# Changes to a nanobody against a bacterial PemK-like protein

Target, a bacterial PemK-like protein: MPLTFHPPTGTIVICDFGTGFVPPEMVKVRPVVIVSPRFRNRLGLCTVVPLSSTEPSPLERYHHLLSSGAYPPARSPMWAKCDMLSTVSLARLDRIKVRGEGGKRGYCTFQMPADDLQAIQQCVRVALGLMDN

Starting nanobody, numbered sequentially along its chain: QVQLQESGGGLVQAGGSLRLSCAASGSISSDDLGGWYRQAPGKQRELVAVIYRFVTFDADSVKGRFTISRDNAKNTVYLQMDSLRPEDTAVYYCNAKIPNGGGREYWGQGTQVTVSS

A model of the two together, with the target as the first chain:
């Protein structure tokens, strides 16, 4: 079931980039972190940063390596690719499928740890050319 | 130009400890992605641990036993290896990747770690 409201900033959800996106844009289903705040008059939209187990090549200052456990399903290093920041419809967003006890399907969201979220926000500023040195 | 030199390898009994060092011969910053990889005979090189800014990540096979750290004043990245097992026997390589460096990365020559039972 797609989301029907803007989740709190830092919420990790799944995003379907499959329809309407073209390479080299993100074109797959990926976890994302919500980086927009809830604005009273901005309905049906979230701004997101995709998360990926693919190590960025080349490595750039707008890439952030997530702390262990920041995305609990991860089995390898996870990166926030802050240059691929996108504004998407809530209709593209859904909760993350997780395995419950006995292999039963469940659905949940996760929260980005505060230090990782702060680093991602700085990496977004770098990606937009907004340097705070 | 950065050159990386590993040290601290050797022969150790199972359950023992070693500390590997990777000294850089140029400026290394906390903005560089530091890593340790290993390659056992007949196997592909595998990631052991990485350190980037305030974040570390350890591979599942070494989690809880190995700790990566960095001393920027000494331009050195460390791998503390505790509770060593024969399966940890490998050549260990350090790696540094430079952000905003056009894909620039550096590798050490490797140091042998042998864990006897």
């Amino acid at each position: 079931m797609p989301l029907t409201f803007h989740p709190p900033t830092g919420t990790i959800v799944i995003c379907d980039f499959g329809t309407g996106f073209v390479p080299p844009e993100m074109v797959k289903v990926r976890p994302v972190v919500i980086v927009s705040p809830r604005f009273r008059n901005r309905l049906g939209l979230c701004t997101v940063v995709p998360l990926s187990s693919t190590e960025p090549s080349p490595l750039e200052r707008y890439h952030h390596l997530l702390s262990s456990g920041a995305y609990p399903p991860a089995r390898s290093p996870m990166w926030a690719k802050c240059d691929m920041l996108s504004t998407v419809s809530l209709a593209r967003l859904d909760r993350i499928k997780v395995r419950g006890e006995g292999g039963k399907r469940g659905y949940c969201t996760f929260q980005m740890p505060a230090d990782d979220l702060q680093a991602i926000q700085q990496c977004v500023r770098v990606a937009l050319g907004l340097m705070d040195n | 130009q950065v050159q990386l030199q590993e040290s601290g390898g050797g022969l150790v009994q199972a359950g023992g400890s070693l500390r590997l060092s990777c000294a850089a011969s140029g400026s290394i910053s906390s903005d560089d992605l530091g890593g340790w990889y290993r390659q056992a005979p007949g196997k592909q090189r595998e990631l052991v641990a990485v350190i980037y800014r305030f974040v570390t990540f350890d591979a599942d096979s070494v989690k809880g036993r190995f700790t990566i750290s960095r001393d920027n004043a000494k331009n050195t990245v460390y791998l503390q290896m505790d509770s060593l097992r024969p399966e940890d026997t490998a050549v260990y390589y350090c790696n540094a990747k430079i952000p905003n460096g056009g894909g620039r990365e550096y590798w050490g020559q490797g140091t042998q770690v042998t864990v006897s039972s």

All structures and outcomes here were computed, and none was confirmed by experiment.

1. P99→Y changed a CDR3 proline that lay against the target's loop residues L59, E60 and R61. The change tended to worsen predicted binding, and the starting design was retained. The tyrosine still reached the target's E60 and R61 but not L59, which also lost contact with binder L33. Poorer coverage of that leucine may explain the loss.

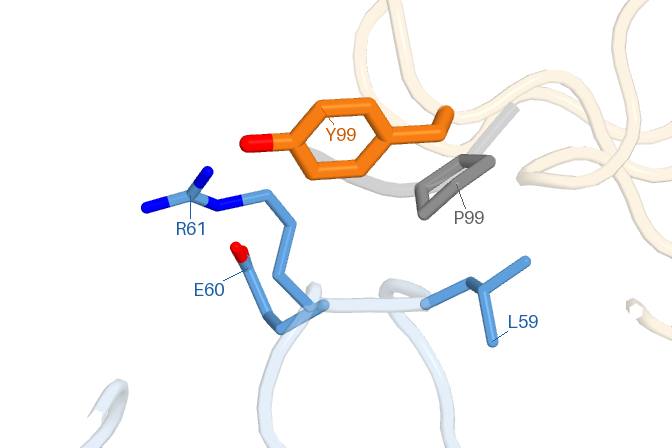
P99→Y beside target L59, E60 and R61, with the old side chain gray, the new one orange and target residues blue. Here and below, any dashes link polar atoms that lie close in one sampled model; the discussion ignores those that don't recur across predictions.

2. Y52→F + R53→G + P99→V changed that proline and two CDR2 residues: Y52 rested on the target's L65 and W79, while R53 grazed its R61, H63 and C123. This variant was predicted to bind far less strongly and was dropped. Binder F52 and V99 kept their predecessors' contacts, whereas G53 made no lasting contact. Losing the hydroxyl or loosening CDR2 with glycine could have mattered, but no single cause was isolated.

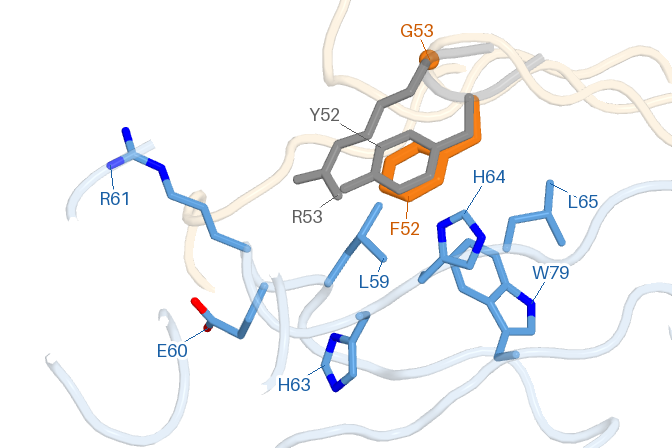
Y52→F + R53→G with target R61, H63, L65 and W79.

3. F54→K put a charge in place of a CDR2 ring that touched the target's H64, D115 and A119. The modelled interaction was essentially undisturbed, and the change was not kept. The lysine found no stable partner, which suggests that the ring's contacts had contributed little.

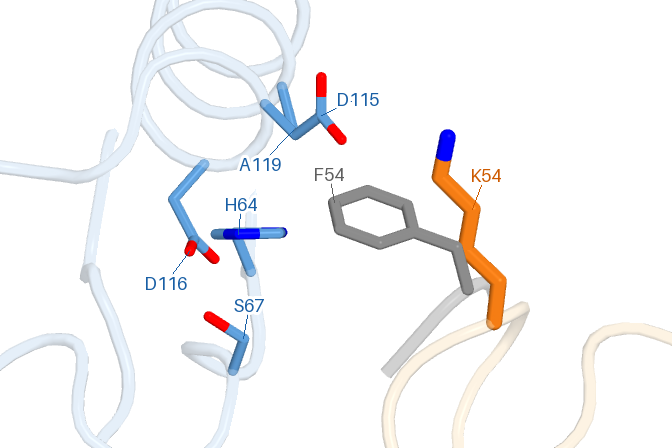
F54→K near target H64, D115, D116 and A119.

4. F57→W enlarged a CDR2 ring lying on the target's loop residues S76 and P77. It rendered the binder stickier toward the target in the prediction, and this became the best design so far. Tryptophan met the same residues, so the gain probably came from laying a broader aromatic face against the proline and its neighbor.

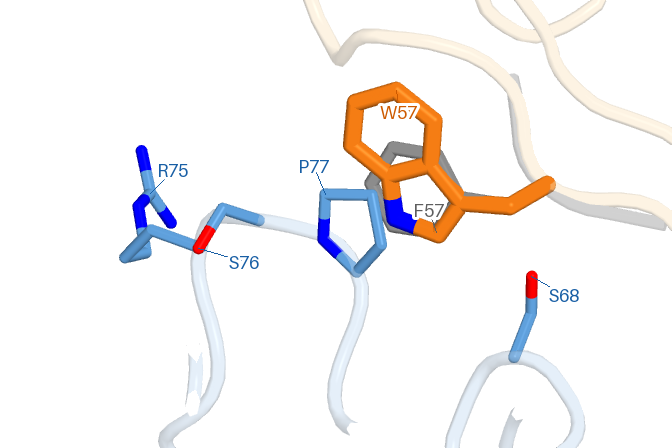
F57→W with target S68, R75, S76 and P77.

5. G101→E replaced a CDR3 glycine that only brushed the target's L59. Predicted binding worsened relative to the best design so far, and the change was set aside. The glutamate made no lasting contact, and a salt bridge between binder D60 and target R75 disappeared. The effect may have been indirect, through a shift in loop shape or in how the binder sat.

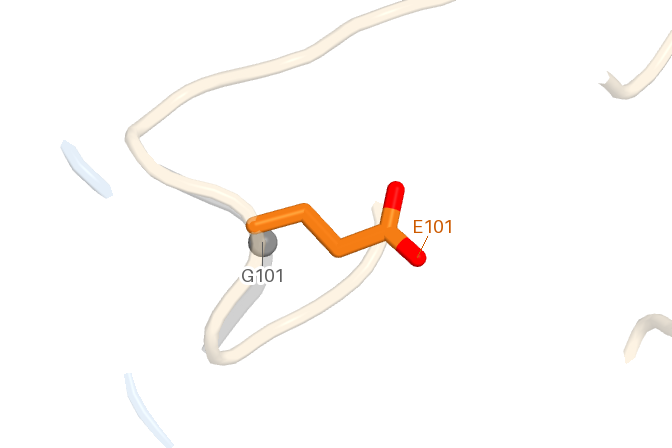
G101→E, with no target residue close enough to be drawn.

6. L33→M + I98→L + N100→Y altered CDR1 and CDR3. Binder L33 had touched the target's L59 and W79, I98 had skimmed L59, and N100 had leaned on R61 while forming a main-chain hydrogen bond with L59. The variant was expected to bind much less strongly and was discarded. Methionine preserved the packing, but binder L98 made no steady contact and Y100 lost the hydrogen bond. Polar links to target S68 and R75 also vanished, and these losses together may account for the drop.

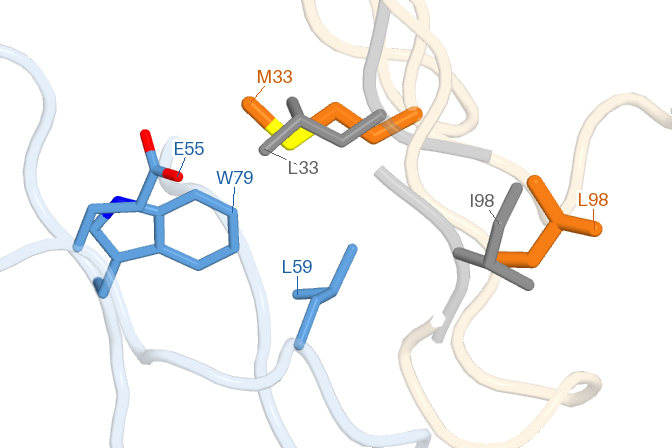
L33→M + I98→L near target E55, L59 and W79.

7. Y52→R + P99→L + G101→E changed a tyrosine set against the target's L59, L65 and W79, a proline resting on L59, and a glycine at the edge of that leucine. With these changes the computed interaction was reinforced, and all three entered the best design so far. Binder R52 kept the tyrosine's packing and added hydrogen bonds to the backbone of target E60 and H63, the latter also bonding with binder R53. The new leucine spanned target L59, E60 and R61. Arginine plausibly suited the site because its long stem can pack while its tip reaches backbone carbonyls, although this trial did not separate the changes.

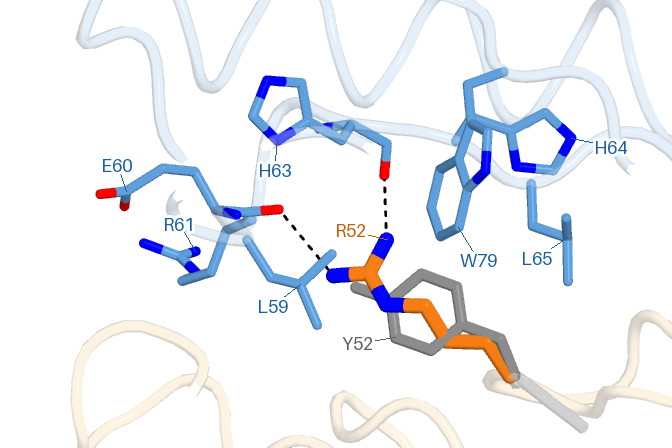
Y52→R among target L59, E60, H63, L65 and W79.

8. D32→N + R52→Y + G102→H exchanged that backbone-bonding arginine along with two residues in glancing contact with the target's L59 and P58, respectively. The combination left the modelled binder far less sticky and was rejected. Tyrosine packed as arginine had but lacked its hydrogen bonds, and binder R53 lost its own bonds to target R61 and H63. That loss seems the likeliest cause, since binder N32 and H102 hardly engaged the target.

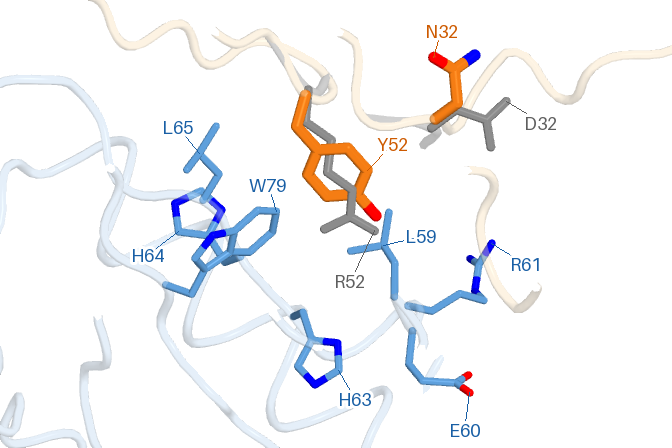
R52→Y + D32→N with target L59, E60, H63, L65 and W79.

9. W57→A + L99→F + G102→F replaced the tryptophan covering the target's S68, S76 and P77, the leucine along its L59 to R61, and the glycine near its P58. Predicted binding worsened sharply, and none was kept. Alanine reached only target P77, binder F99 lost target E60, and binder F102 stayed peripheral. Removal of the large ring was probably costly, given the earlier gain from enlarging it.

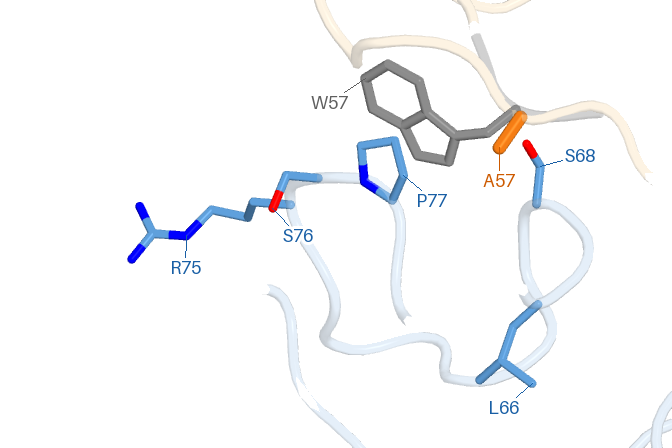
W57→A beside target S68, S76 and P77.

10. R52→V + V55→N + T56→M all fell in CDR2, where the arginine bonded to the target's E60 and H63, the valine lay along its L65 to S67, and the threonine bonded with its S68. By prediction, this variant probably bound less strongly, and it was not adopted. Binder V52 touched target L65 and W79 without hydrogen bonds, and M56 kept the main-chain bond to S68. Binder N55 gained hydrogen bonds to target D116 and the L65 backbone, which may have partly offset the missing arginine.

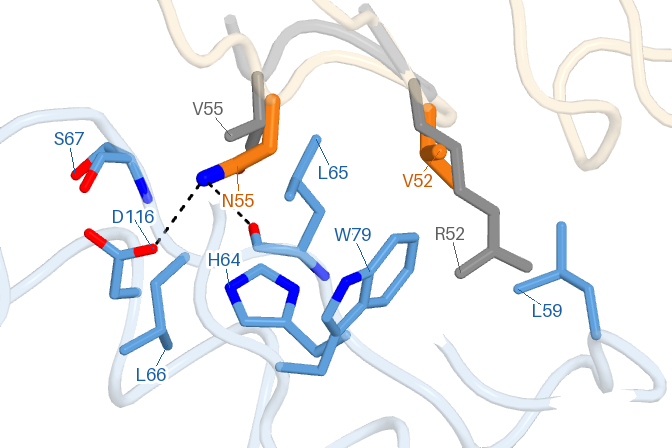
R52→V + V55→N with target H64, L65, W79 and D116.

11. L33→F + T56→V + L99→F changed the same threonine and two leucines, one against the target's E55 and W79, the other along its L59 to R61. The predicted interaction was severely undermined, so the best design so far stood. Binder F33 lost target E55, F99 lost target E60, and V56 retained only the main-chain pairing with target S68. Binder V50 also parted from target L65. A rigid ring at position 33 may have fitted poorly, though it was never tested alone.

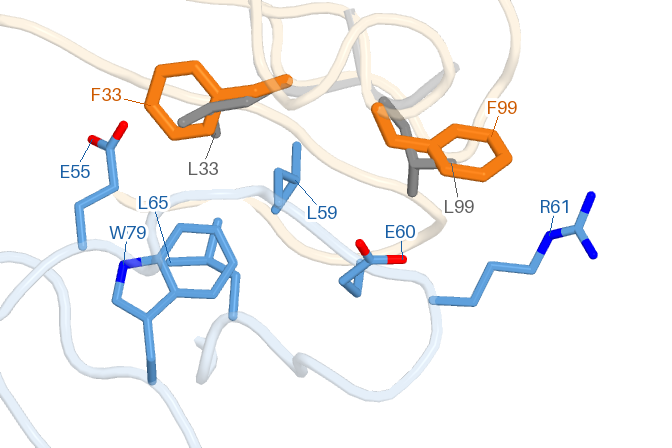
L33→F + L99→F near target E55, L59, E60, R61 and W79.

12. L33→P + R52→T + L99→A shortened three side chains that together covered the target's E55, L59 to R61, H63, L65 and W79. The changes rendered the binder far less sticky in the computation and were abandoned. The binder could not be placed reliably, so no new contacts could be read. Removing so much packing and hydrogen bonding at once may have left too little to seat it.

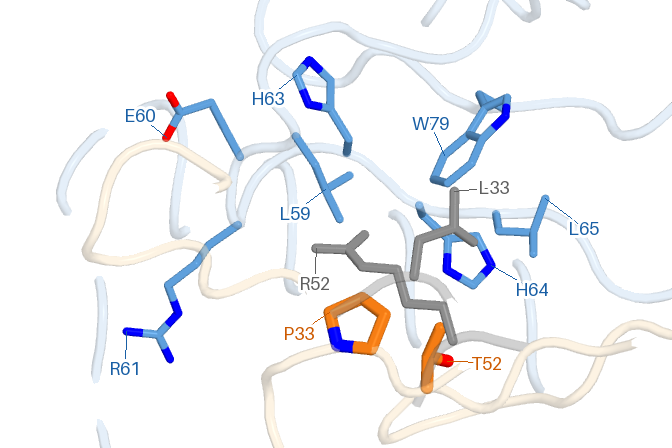
R52→T + L33→P with target L59, H63, L65 and W79.

13. V50→I + K97→R + L99→F enlarged a CDR2 valine on the target's L65 and P77, a CDR3 lysine salt-bridged to its E55, and the leucine along its L59 to R61. The set tended to leave predicted binding alone and was not carried forward. Each replacement kept the earlier contacts, including the salt bridge. Phenylalanine at position 99 was thus tolerable here, which hints that its companion changes drove the losses in trials 9 and 11.

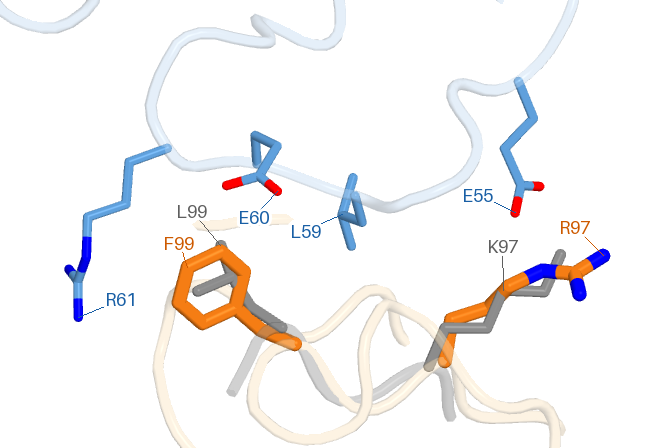
L99→F + K97→R beside target E55, L59, E60 and R61.

14. R52→S changed only the arginine that lay on the target's L59, L65 and W79 and bonded to the backbone of its E60 and H63. The serine variant was predicted to bind far less strongly, and arginine stayed. Serine held no steady contact, and neighboring binder R53 lost its bonds to target R61 and H63. The arginine therefore appeared both to grip the target and to help position its neighbor.

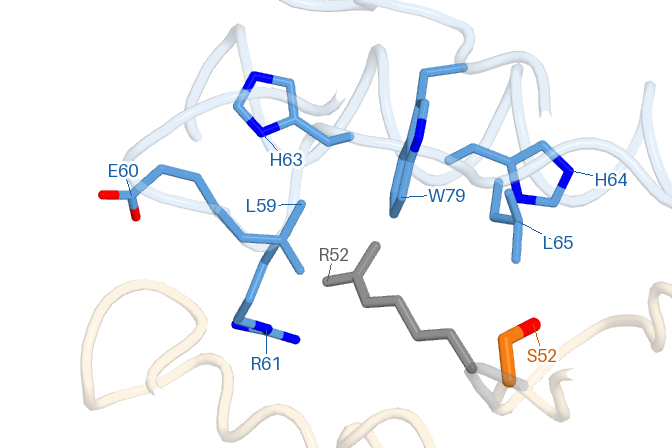
R52→S among target L59, E60, H63, L65 and W79.

15. G102→S added a small side chain where CDR3 just grazed the target's P58. The computed interaction was about the same, and glycine was retained. Serine made equally faint contact, consistent with a position at the rim of the interface.

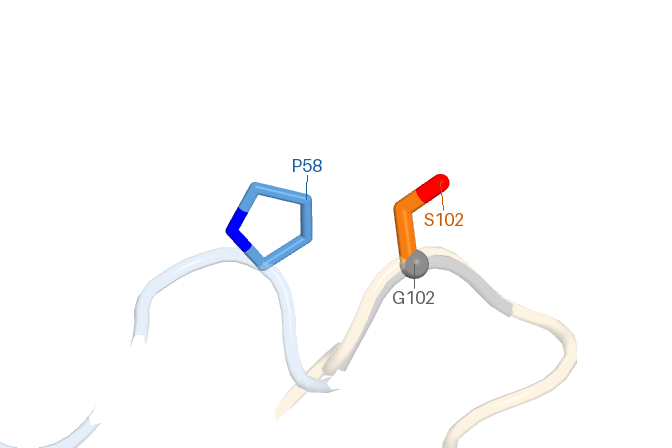
G102→S next to target P58.

16. R53→F replaced the CDR2 arginine that hydrogen-bonded to the backbone of the target's R61 and H63. It made the binder much less sticky in the model and was dropped. The ring found no lasting contact. Its side chain cannot donate hydrogen bonds, which probably explains why it was a poor match for this stretch of exposed backbone.

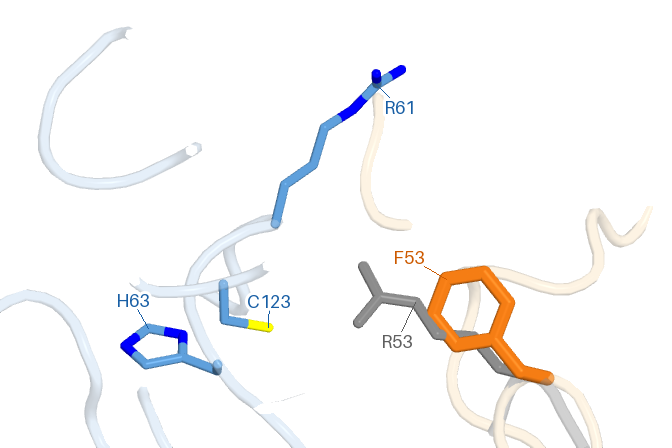
R53→F near target R61, H63 and C123.

17. L33→R + F54→G + N100→G changed the leucine touching the target's E55 and W79, plus two residues that by then had no steady hold on the target. The predicted interaction was reinforced, and all three changes were kept. Binder R33 formed a salt bridge with target E55 while still lying on W79, and binder G100 restored the main-chain hydrogen bond with target L59. Binder K97 gained contact with that leucine and a bond to the target's P56 backbone. Better charge pairing and a more pliable CDR3 may both have helped, but their shares were not separated.

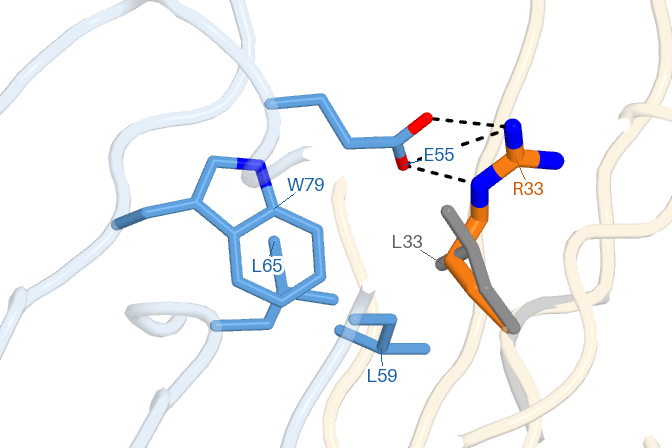
L33→R with target E55, L59, L65 and W79.

The best design overall came from trial 17 and carried L33→R + Y52→R + F54→G + F57→W + P99→L + N100→G + G101→E. It was predicted to bind far better than the starting nanobody, with a confidently modelled interface.

Final sequence: QVQLQESGGGLVQAGGSLRLSCAASGSISSDDRGGWYRQAPGKQRELVAVIRRGVTWDADSVKGRFTISRDNAKNTVYLQMDSLRPEDTAVYYCNAKILGEGGREYWGQGTQVTVSS

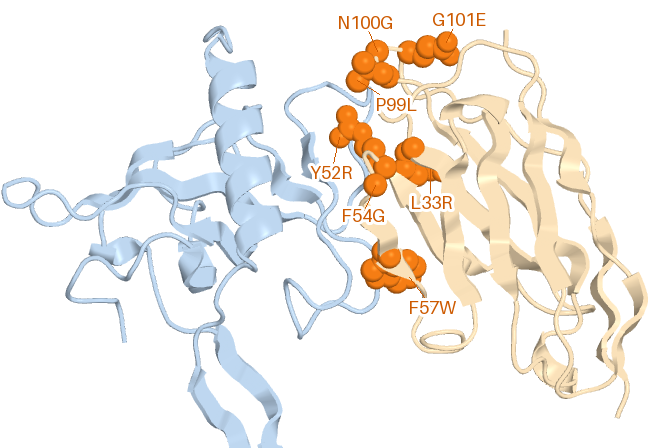
The whole final complex, with the target pale blue, the binder pale orange and side chains that differ from the start as orange spheres.

The predictions favored arginines at binder positions 52 and 53, donating hydrogen bonds to the target's backbone at E60, R61 and H63, with the first also lying across its L59, L65 and W79. They also favored a broad aromatic ring at position 57, tryptophan over phenylalanine, against the target's S76 and P77. Single changes supported each of these preferences.

With support only from combined changes, the predictions also favored positive side chains at binder positions 33 and 97 around target E55, a hydrophobic residue such as leucine at 99 along target L59 to R61, and glycine at 100 pairing with that loop's backbone. Position 54 accepted very different residues, and 102 accepted serine. The choices to avoid were short side chains or tyrosine at 52, phenylalanine at 53, tyrosine at 99 and probably alanine at 57. Glutamate at 101 remained in the final design but lowered predicted binding when tried alone, so its presence was no evidence of a benefit.